User: An exposed methionine sits on a helix of my target, a thiol-disulfide isomerase/thioredoxin from Actinomycetes. How does this antibody Fv meet it?

Target: MSDTLVLTAADLGGPLGERATLVQFSTAFCQPCRAARRVLGEVGAMLDGVEYVEIDAESHLDLVRRLDVLRTPTVLVLDAEGRVATRADGPPTKPAVIAALGTVL

Starting Fv: VH: QVQLQESGPGLVKPSQTLSLTCSFSGFSLSTSGSGVGWIRQPSGKGLEWLAHILWSGVKTYNPSLKSRLTISKDTSKNQVSLKITSVTAADTAVYFCAHSESLNFASAYWGQGTLVTVSS VL: DIQMTQSTSSLSASVGDRVTITCRASQSVDTLLNWYQQKPGKAVKLLIYYASKLQSGVPSRFSGSGSGTDYTLTISSLQQEDFATYFCQQTYNVPFTFGQGTKLEIK

Backbone model:
């Protein structure tokens, strides 16, 4: 397929999840980011080895440009190696997040 | 045809560790989306979900019990195990294992259950 | 924890009746709601998942509906074998909690 984008622990400001990592790009004034945060945080807390990481887009402009983040929330599902498997623009539903995790677990 | 069967000690003394085994056939826990969960029912009471293990080895636990629970699988033997440490009379229940098929945590097929009594 | 409430603990009905069993969640569960049937001496049976999806092998007289916090299980024409206890369960968030059950009895 297309070449896979890879995020590192340095990009995230912390370790990758052992099994998967859920990443949200957010801003302080993003109301739908609250819904995404709740869903992603709940999934990460529910499944051992799945980490949730939230990245403030306004303080990470180099990363935002590299990943072409055009709006918030932007949600990424990373595999154990940090490869981007799924990308969603806008707040995902919990069933959609879980389905995306099925592709990398 | 999917079948699951629980086995356990029947009687356990307080403070000991309860060990349960789910043996199953008709599905493989190596199949993507597949999982096995544990549910218990104290006599005359409702159902309480305990834990789930997925084909990938990913686990999820009831948070109120997580410090006492360990779920594990042996995919080659078609078995899933649950351990509950430091048992009390409150752990007396019928214990069920169940298969979920599509990463939805819906318990599609259940075992018949095994009674575990915690008594001194 | 998300509390699941089945407001009716026991319900009497006759063969042929249309029966509706309700389940309310303490917060939205976004259609991540299952219905189960339990009979003494038999394995628990999944009837409905995702609020409205019929499990394979379950008769079409069973249906599920609802969204948000309010969900129903309907049996369109009650059969003798349908007398059992029915539980709802949410799988939106851990712990995956069950309702206390509704026992459906012969009138």
């Amino acid at each position: 397929m297309s070449d896979t984008l890879v995020l590192t622990a340095a990009d995230l400001g912390g370790p990758l999840g052992e099994r998967a990592t859920l990443v949200q790009f957010s801003t302080a004034f993003c109301q739908p980011c609250r819904a995404a945060r709740r869903v992603l945080g709940e999934v990460g807390a529910m499944l051992d080895g799945v980490e949730y990481v939230e990245i403030d887009a306004e303080s990470h402009l180099d990363l935002v440009r590299r990943l072409d983040v055009l709006r918030t929330p932007t949600v990424l599902v990373l595999d154990a190696e940090g490869r981007v498997a799924t990308r969603a623009d806008g707040p995902p539903t919990k069933p959609a997040v879980i389905a995306a995790l099925g592709t990398v677990l | 045809q999917v079948q699951l069967q629980e086995s356990g000690p029947g009687l356990v003394k307080p403070s000991q560790t309860l060990s349960l085994t789910c043996s199953f056939s008709g599905f493989s826990l190596s199949t993507s989306g597949s999982g096995v969960g544990w549910i218990r029912q104290p006599s005359g009471k409702g159902l309480e979900w305990l834990a789930h293990i997925l084909w990938s080895g990913v686990k999820t636990y009831n948070p109120s019990l997580k410090s006492r629970l360990t779920i594990s699988k042996d995919t080659s033997k078609n078995q899933v195990s649950l351990k509950i440490t430091s048992v009390t009379a409150a752990d007396t229940a019928v214990y069920f294992c169940a298969h979920s098929e599509s990463l939805n945590f819906a318990s599609a097929y259940w075992g018949q259950g095994t009674l575990v009594t915690v008594s001194s | 924890d998300i509390q699941m409430t089945q407001s009716t603990s026991s319900l009497s009905a006759s063969v042929g009746d249309r029966v509706t069993i309700t389940c309310r969640a303490s917060q939205s569960v976004d259609t991540l709601l299952n219905w189960y049937q339990q009979k003494p001496g038999k394995a628990v049976k999944l009837l409905i998942y995702y609020a409205s999806k019929l499990q394979s092998g379950v008769p079409s007289r069973f249906s599920g509906s609802g969204s948000g916090t309010d969900y129903t299980l309907t049996i369109s024409s009650l059969q003798q074998e349908d007398f059992a206890t029915y539980f709802c369960q949410q799988t939106y968030n851990v712990p995956f909690t069950f309702g206390q059950g509704t026992k459906l009895e012969i009138k």

Expert: VL V94 and VL F96 lie against that methionine, target M46, while CDR-H2 meets target R19, L47, D48 and L105. Numbering is sequential along each chain, and the template means the best design so far. Every structure and binding outcome here is computed, with nothing measured.

User: VH S56 hydrogen-bonds through its backbone to target R19 and touches L105. VH V58 packs against target R19, L47 and L105, and VH K59 pairs backbones with target D48. Should VH S56D+V58F+K59Y keep, gain or lose binding?

Expert: It is likely to lose a great deal, and no reliable pose emerges. Two aromatic rings and a new charge may overload this loop, but their effects can't be separated.

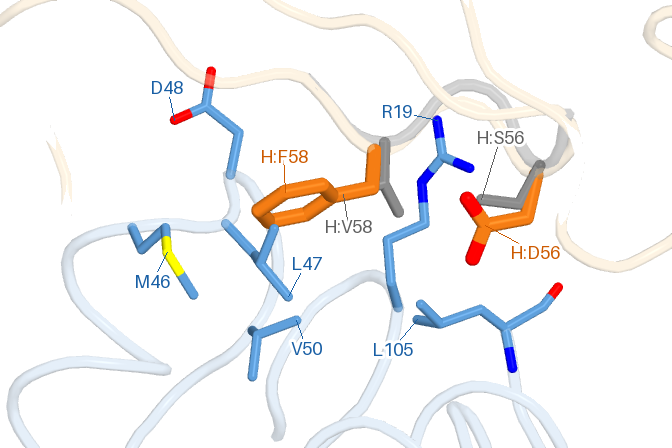
VH V58F and S56D, laid onto the earlier pose near target R19, L47 and L105, with old side chains gray, new ones orange and target residues blue. Each close-up shows one of several predicted models, with close polar atoms joined by dashes; a bond that most other predictions lack is treated as absent in the text.

User: VL N93, in CDR-L3, rests against target E42. Judge VL N93H: does binding drop?

Expert: Yes, predicted binding drops sharply, and the candidate can't be placed with confidence. A rigid ring may not fit where the smaller amide does.

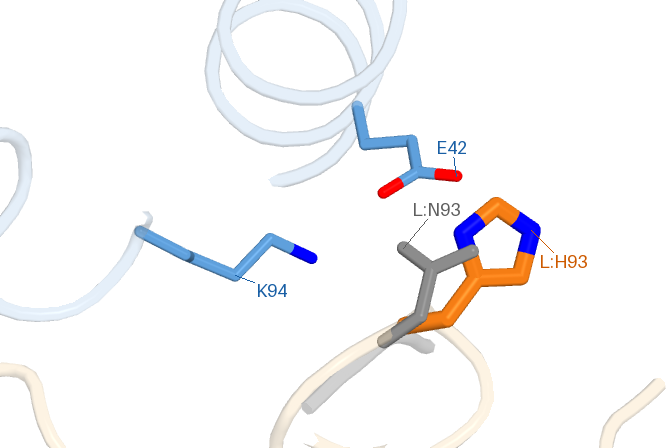
VL N93H beside target E42 and K94.

User: VH S32 in CDR-H1 grazes target G102. In CDR-H3, VH E101 has no steady contact and VH L103 meets target I98. Say we introduce VH S32T+E101K+L103I: gain, loss or no real change?

Expert: A predicted gain, so this becomes the template. VH I103 covers target I98 and G102, and VL L32 adds packing against target K94. VH T32 still only grazes, and VH K101 has no steady partner. Isoleucine's branching may suit the helix, though this candidate alone can't assign credit.

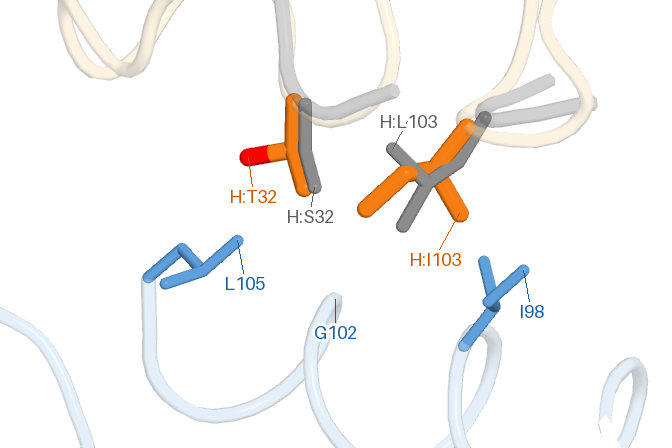
VH L103I and S32T with target I98, G102 and L105.

User: True or false: VL N93R, replacing the amide against target E42, would favor binding.

Expert: False; it is predicted to disfavor binding strongly, with no dependable pose. Arginine could in principle pair with glutamate, but its length, or the nearby positive charge of target K94, may interfere.

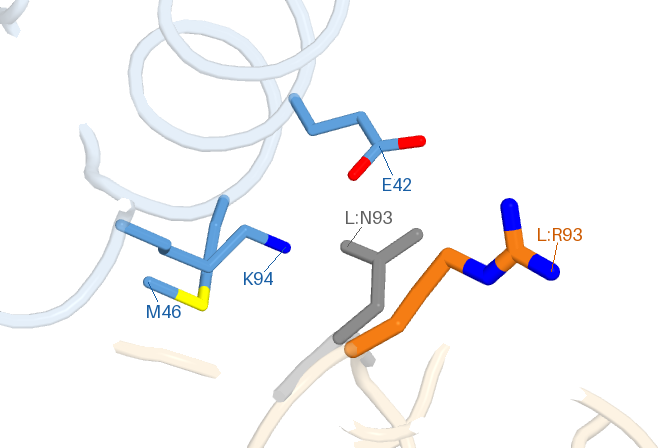
VL N93R among target E42, M46 and K94.

User: VH V58 contacts target R19, L47 and L105, VL L32 in CDR-L1 covers target K94 and P95, and VL N93 meets target E42. Is VH V58I + VL L32F + VL N93S an upgrade?

Expert: No, it's a large predicted downgrade, and the placement is uncertain. Two packing residues grow while a polar one shrinks, and any of them could be responsible.

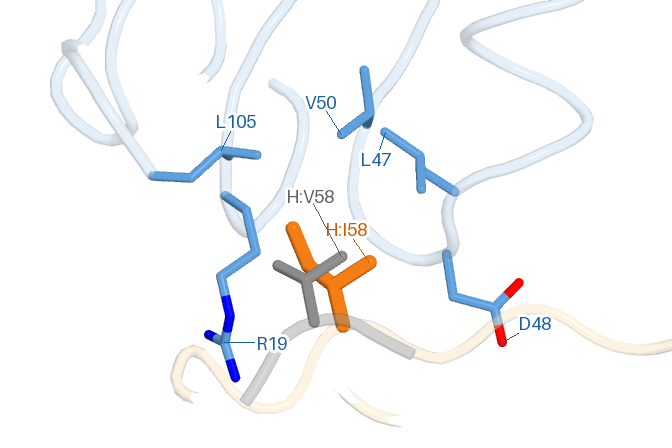
VH V58I near target R19, L47 and L105.

User: VL D30 brushes target T93, K94 and P95, while VL V94 and F96 press on target M46. Is VL D30I+V94A+F96Y expected to keep, gain or lose binding?

Expert: It is expected to lose heavily, without a trustworthy pose. Trimming one side chain and adding a hydroxyl to another may spoil the methionine's nonpolar cover, though losing the aspartate could also matter.

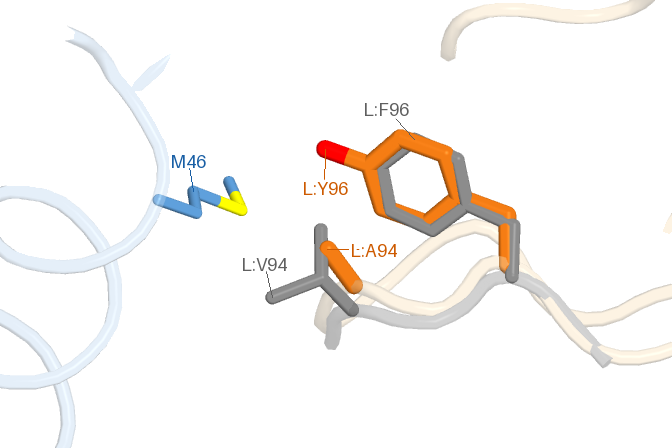
VL F96Y and V94A, laid onto the earlier pose beside target M46.

User: VH S56 has its backbone bond to target R19 and lies against target L105. Does binding drop with VH S56E?

Expert: Yes, it drops steeply in the prediction, and no convincing complex forms. A backbone bond needs no acidic side chain, and a long, charged one probably sits poorly against leucine.

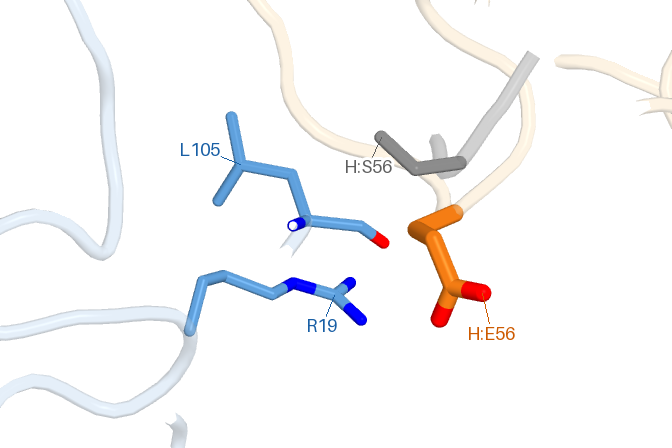
VH S56E with target R19 and L105.

User: VH L54 in CDR-H2 only skims target L105. Suppose we make VH L54E: gain, loss or no real change?

Expert: A large predicted loss, with no settled pose. So light a contact hardly explains it. Perhaps a charge is costly beside this hydrophobic patch, or the leucine supports its own loop.

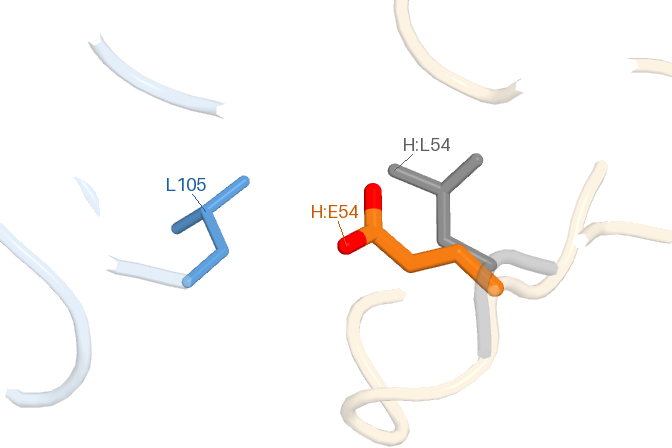
VH L54E, laid onto the earlier pose near target L105.

User: VH T60 packs against target M46 and hydrogen-bonds to its backbone. True or false: VH T60A would favor binding.

Expert: True, as modelled, and it joins the template. Alanine gives up the bond and just brushes target M46 and L47, while VH I103 gains target L101. A smaller residue may let the surfaces settle together elsewhere.

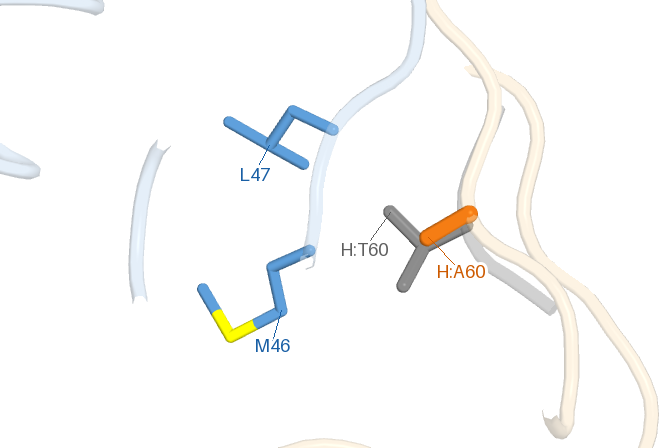
VH T60A beside target M46 and L47.

User: VL N93 now only grazes target E42, M46 and K94. Is VL N93S alone an upgrade?

Expert: No, it's a severe predicted downgrade. Serine keeps only a faint contact with target K94, suggesting that it is too short to stand in for asparagine.

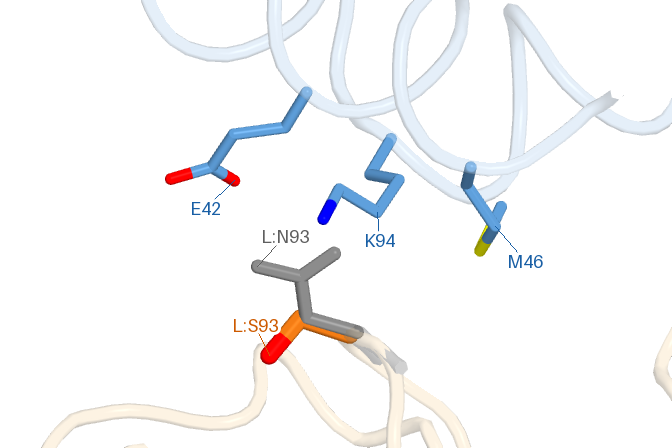
VL N93S with target E42, M46 and K94.

User: VH S56 and K59 still make backbone bonds to target R19 and D48, and VH V58 lies on target R19, L47 and L105. Should VH S56D+V58Q+K59R keep, gain or lose binding?

Expert: It is likely to lose badly. The modelled pose changes: VH Q58 lies on target A28 and F29, VH R59 grazes target F29 and E58, and VH D56 has no steady partner. The more polar loop may no longer suit its original patch.

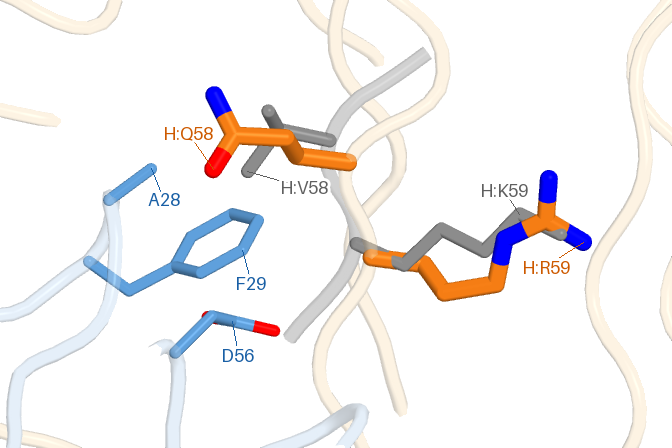
VH V58Q and K59R near target A28, F29 and D56, with the old binder laid onto the new pose.

User: VH V58 keeps those contacts, VH I103 covers target I98, L101 and G102, and VH F105 meets target L47. Judge VH V58A+I103L+F105L: does binding drop?

Expert: Yes, computed binding falls a long way, leaving no reliable pose. Reshaping these hydrophobic contacts together may remove too much packing, but no single substitution can be blamed.

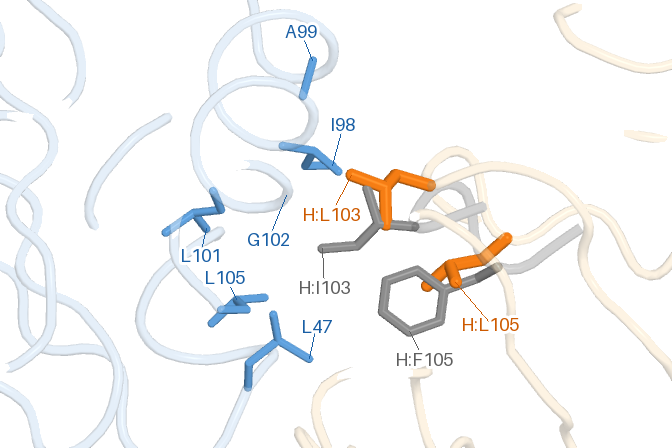
VH I103L and F105L with target L47, I98, L101 and G102.

User: Say we make only VH I103L, at that contact with target I98, L101 and G102. Gain, loss or no real change?

Expert: A predicted loss. Leucine retains only target I98. The two side chains are isomers, so shape is the likely cause: branching nearer the backbone seems to fit the helix where glycine leaves room.

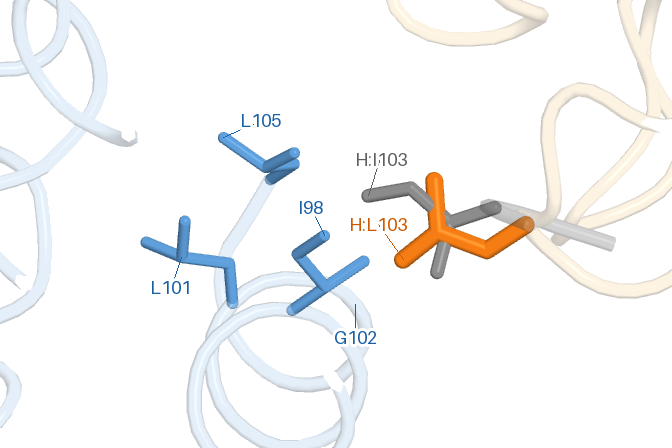
VH I103L against target I98, L101 and G102.

User: True or false: VH V58A alone, trimming the side chain against target R19, L47 and L105, would favor binding.

Expert: True in the prediction, and it becomes the template. Alanine keeps only target R19, but VH G57 gains a backbone hydrogen bond to that arginine and VH L54 packs against target L47. There are costs: VH K66 loses its salt bridge to target D48, VH I103 and F105 leave target L101 and L47 respectively, and VH K59 nears the like-charged arginine. Closer seating of CDR-H2 may outweigh them.

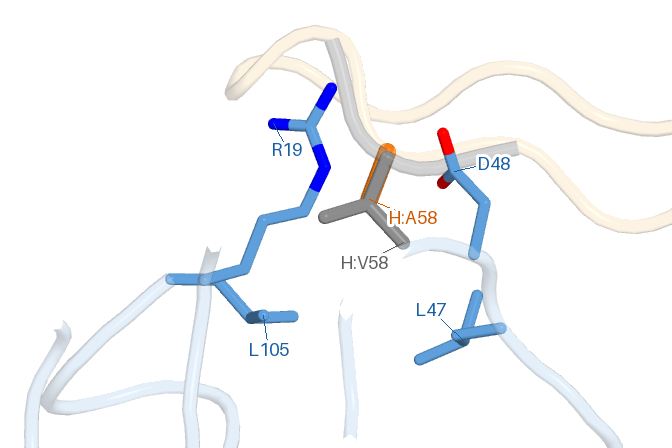
VH V58A among target R19, L47, D48 and L105.

User: VL Y92 lies along target K94 and bonds to it through its own backbone. Is VL Y92H an upgrade?

Expert: No, it's a large predicted downgrade. Histidine keeps both contacts, it and VL N93 add hydrogen bonds to target K94, and the VH K66 salt bridge returns. However, VL F96 leaves target M46, and VH K59, though clear of target R19, loses a backbone bond to target D48. The polar gains apparently fail to repay those losses.

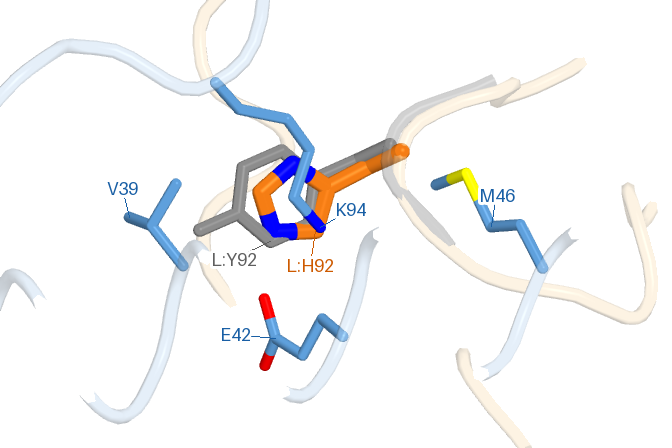
VL Y92H with target V39, E42, M46 and K94.

User: In this template VL N93 rests on target E42. Is VL N93G expected to keep, gain or lose binding?

Expert: It is expected to lose a great deal. Glycine merely brushes target M46 and K94, VL F96 again comes off the methionine, and VH K59 is no longer near target R19. Added flexibility may loosen CDR-L3. Since larger and smaller replacements all fare poorly, asparagine's particular size and amide probably matter.

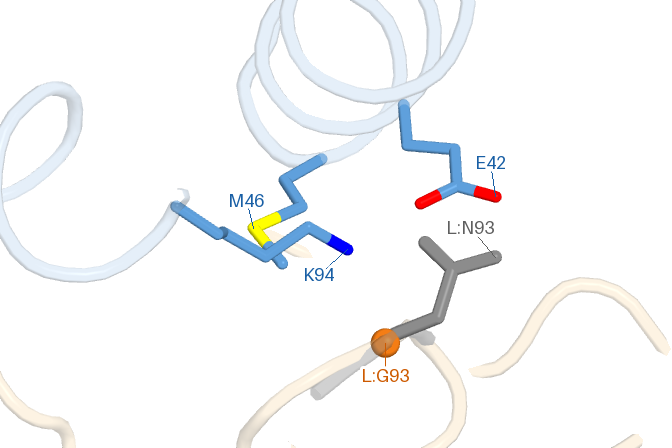
VL N93G near target E42, M46 and K94.

User: Which design is best overall, and what does this target want?

Expert: The best carries VH S32T+V58A+T60A+E101K+L103I, with VL unchanged. It is predicted to bind far better than the start, with a confidently modelled interface.

Its sequence: VH: QVQLQESGPGLVKPSQTLSLTCSFSGFSLSTTGSGVGWIRQPSGKGLEWLAHILWSGAKAYNPSLKSRLTISKDTSKNQVSLKITSVTAADTAVYFCAHSKSINFASAYWGQGTLVTVSS VL: DIQMTQSTSSLSASVGDRVTITCRASQSVDTLLNWYQQKPGKAVKLLIYYASKLQSGVPSRFSGSGSGTDYTLTISSLQQEDFATYFCQQTYNVPFTFGQGTKLEIK

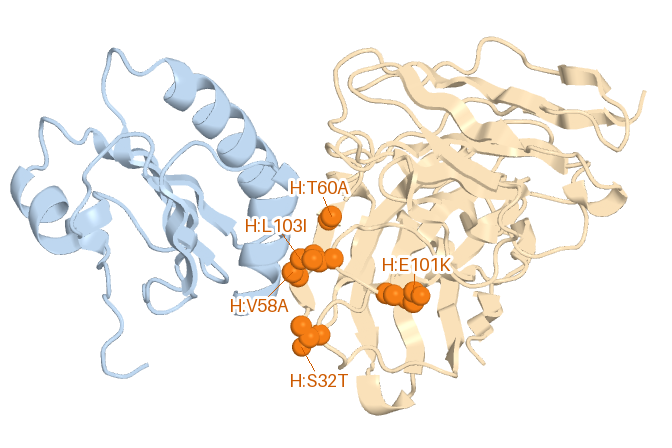
The whole final complex, target pale blue and binder pale orange, with side chains that differ from the start as orange spheres.

The predictions favor nonpolar cover for target M46 from VL V94, VL F96 and VH F105, and isoleucine at VH 103 against target I98. They favor keeping VL Y92 on target K94, VL N93 by target E42 and VL L32 on target P95.

In CDR-H2, they favor alanine at VH 58 and 60, with hydrophobic VH L54 and W55 against target L47 and L105. The backbone of VH S56, G57 and K59 supplies the hydrogen bonds to target R19 and D48.

They disfavor acidic side chains at VH 54 or 56, every tested replacement of VL N93, and extra polar bonds that come at the expense of packing around the methionine.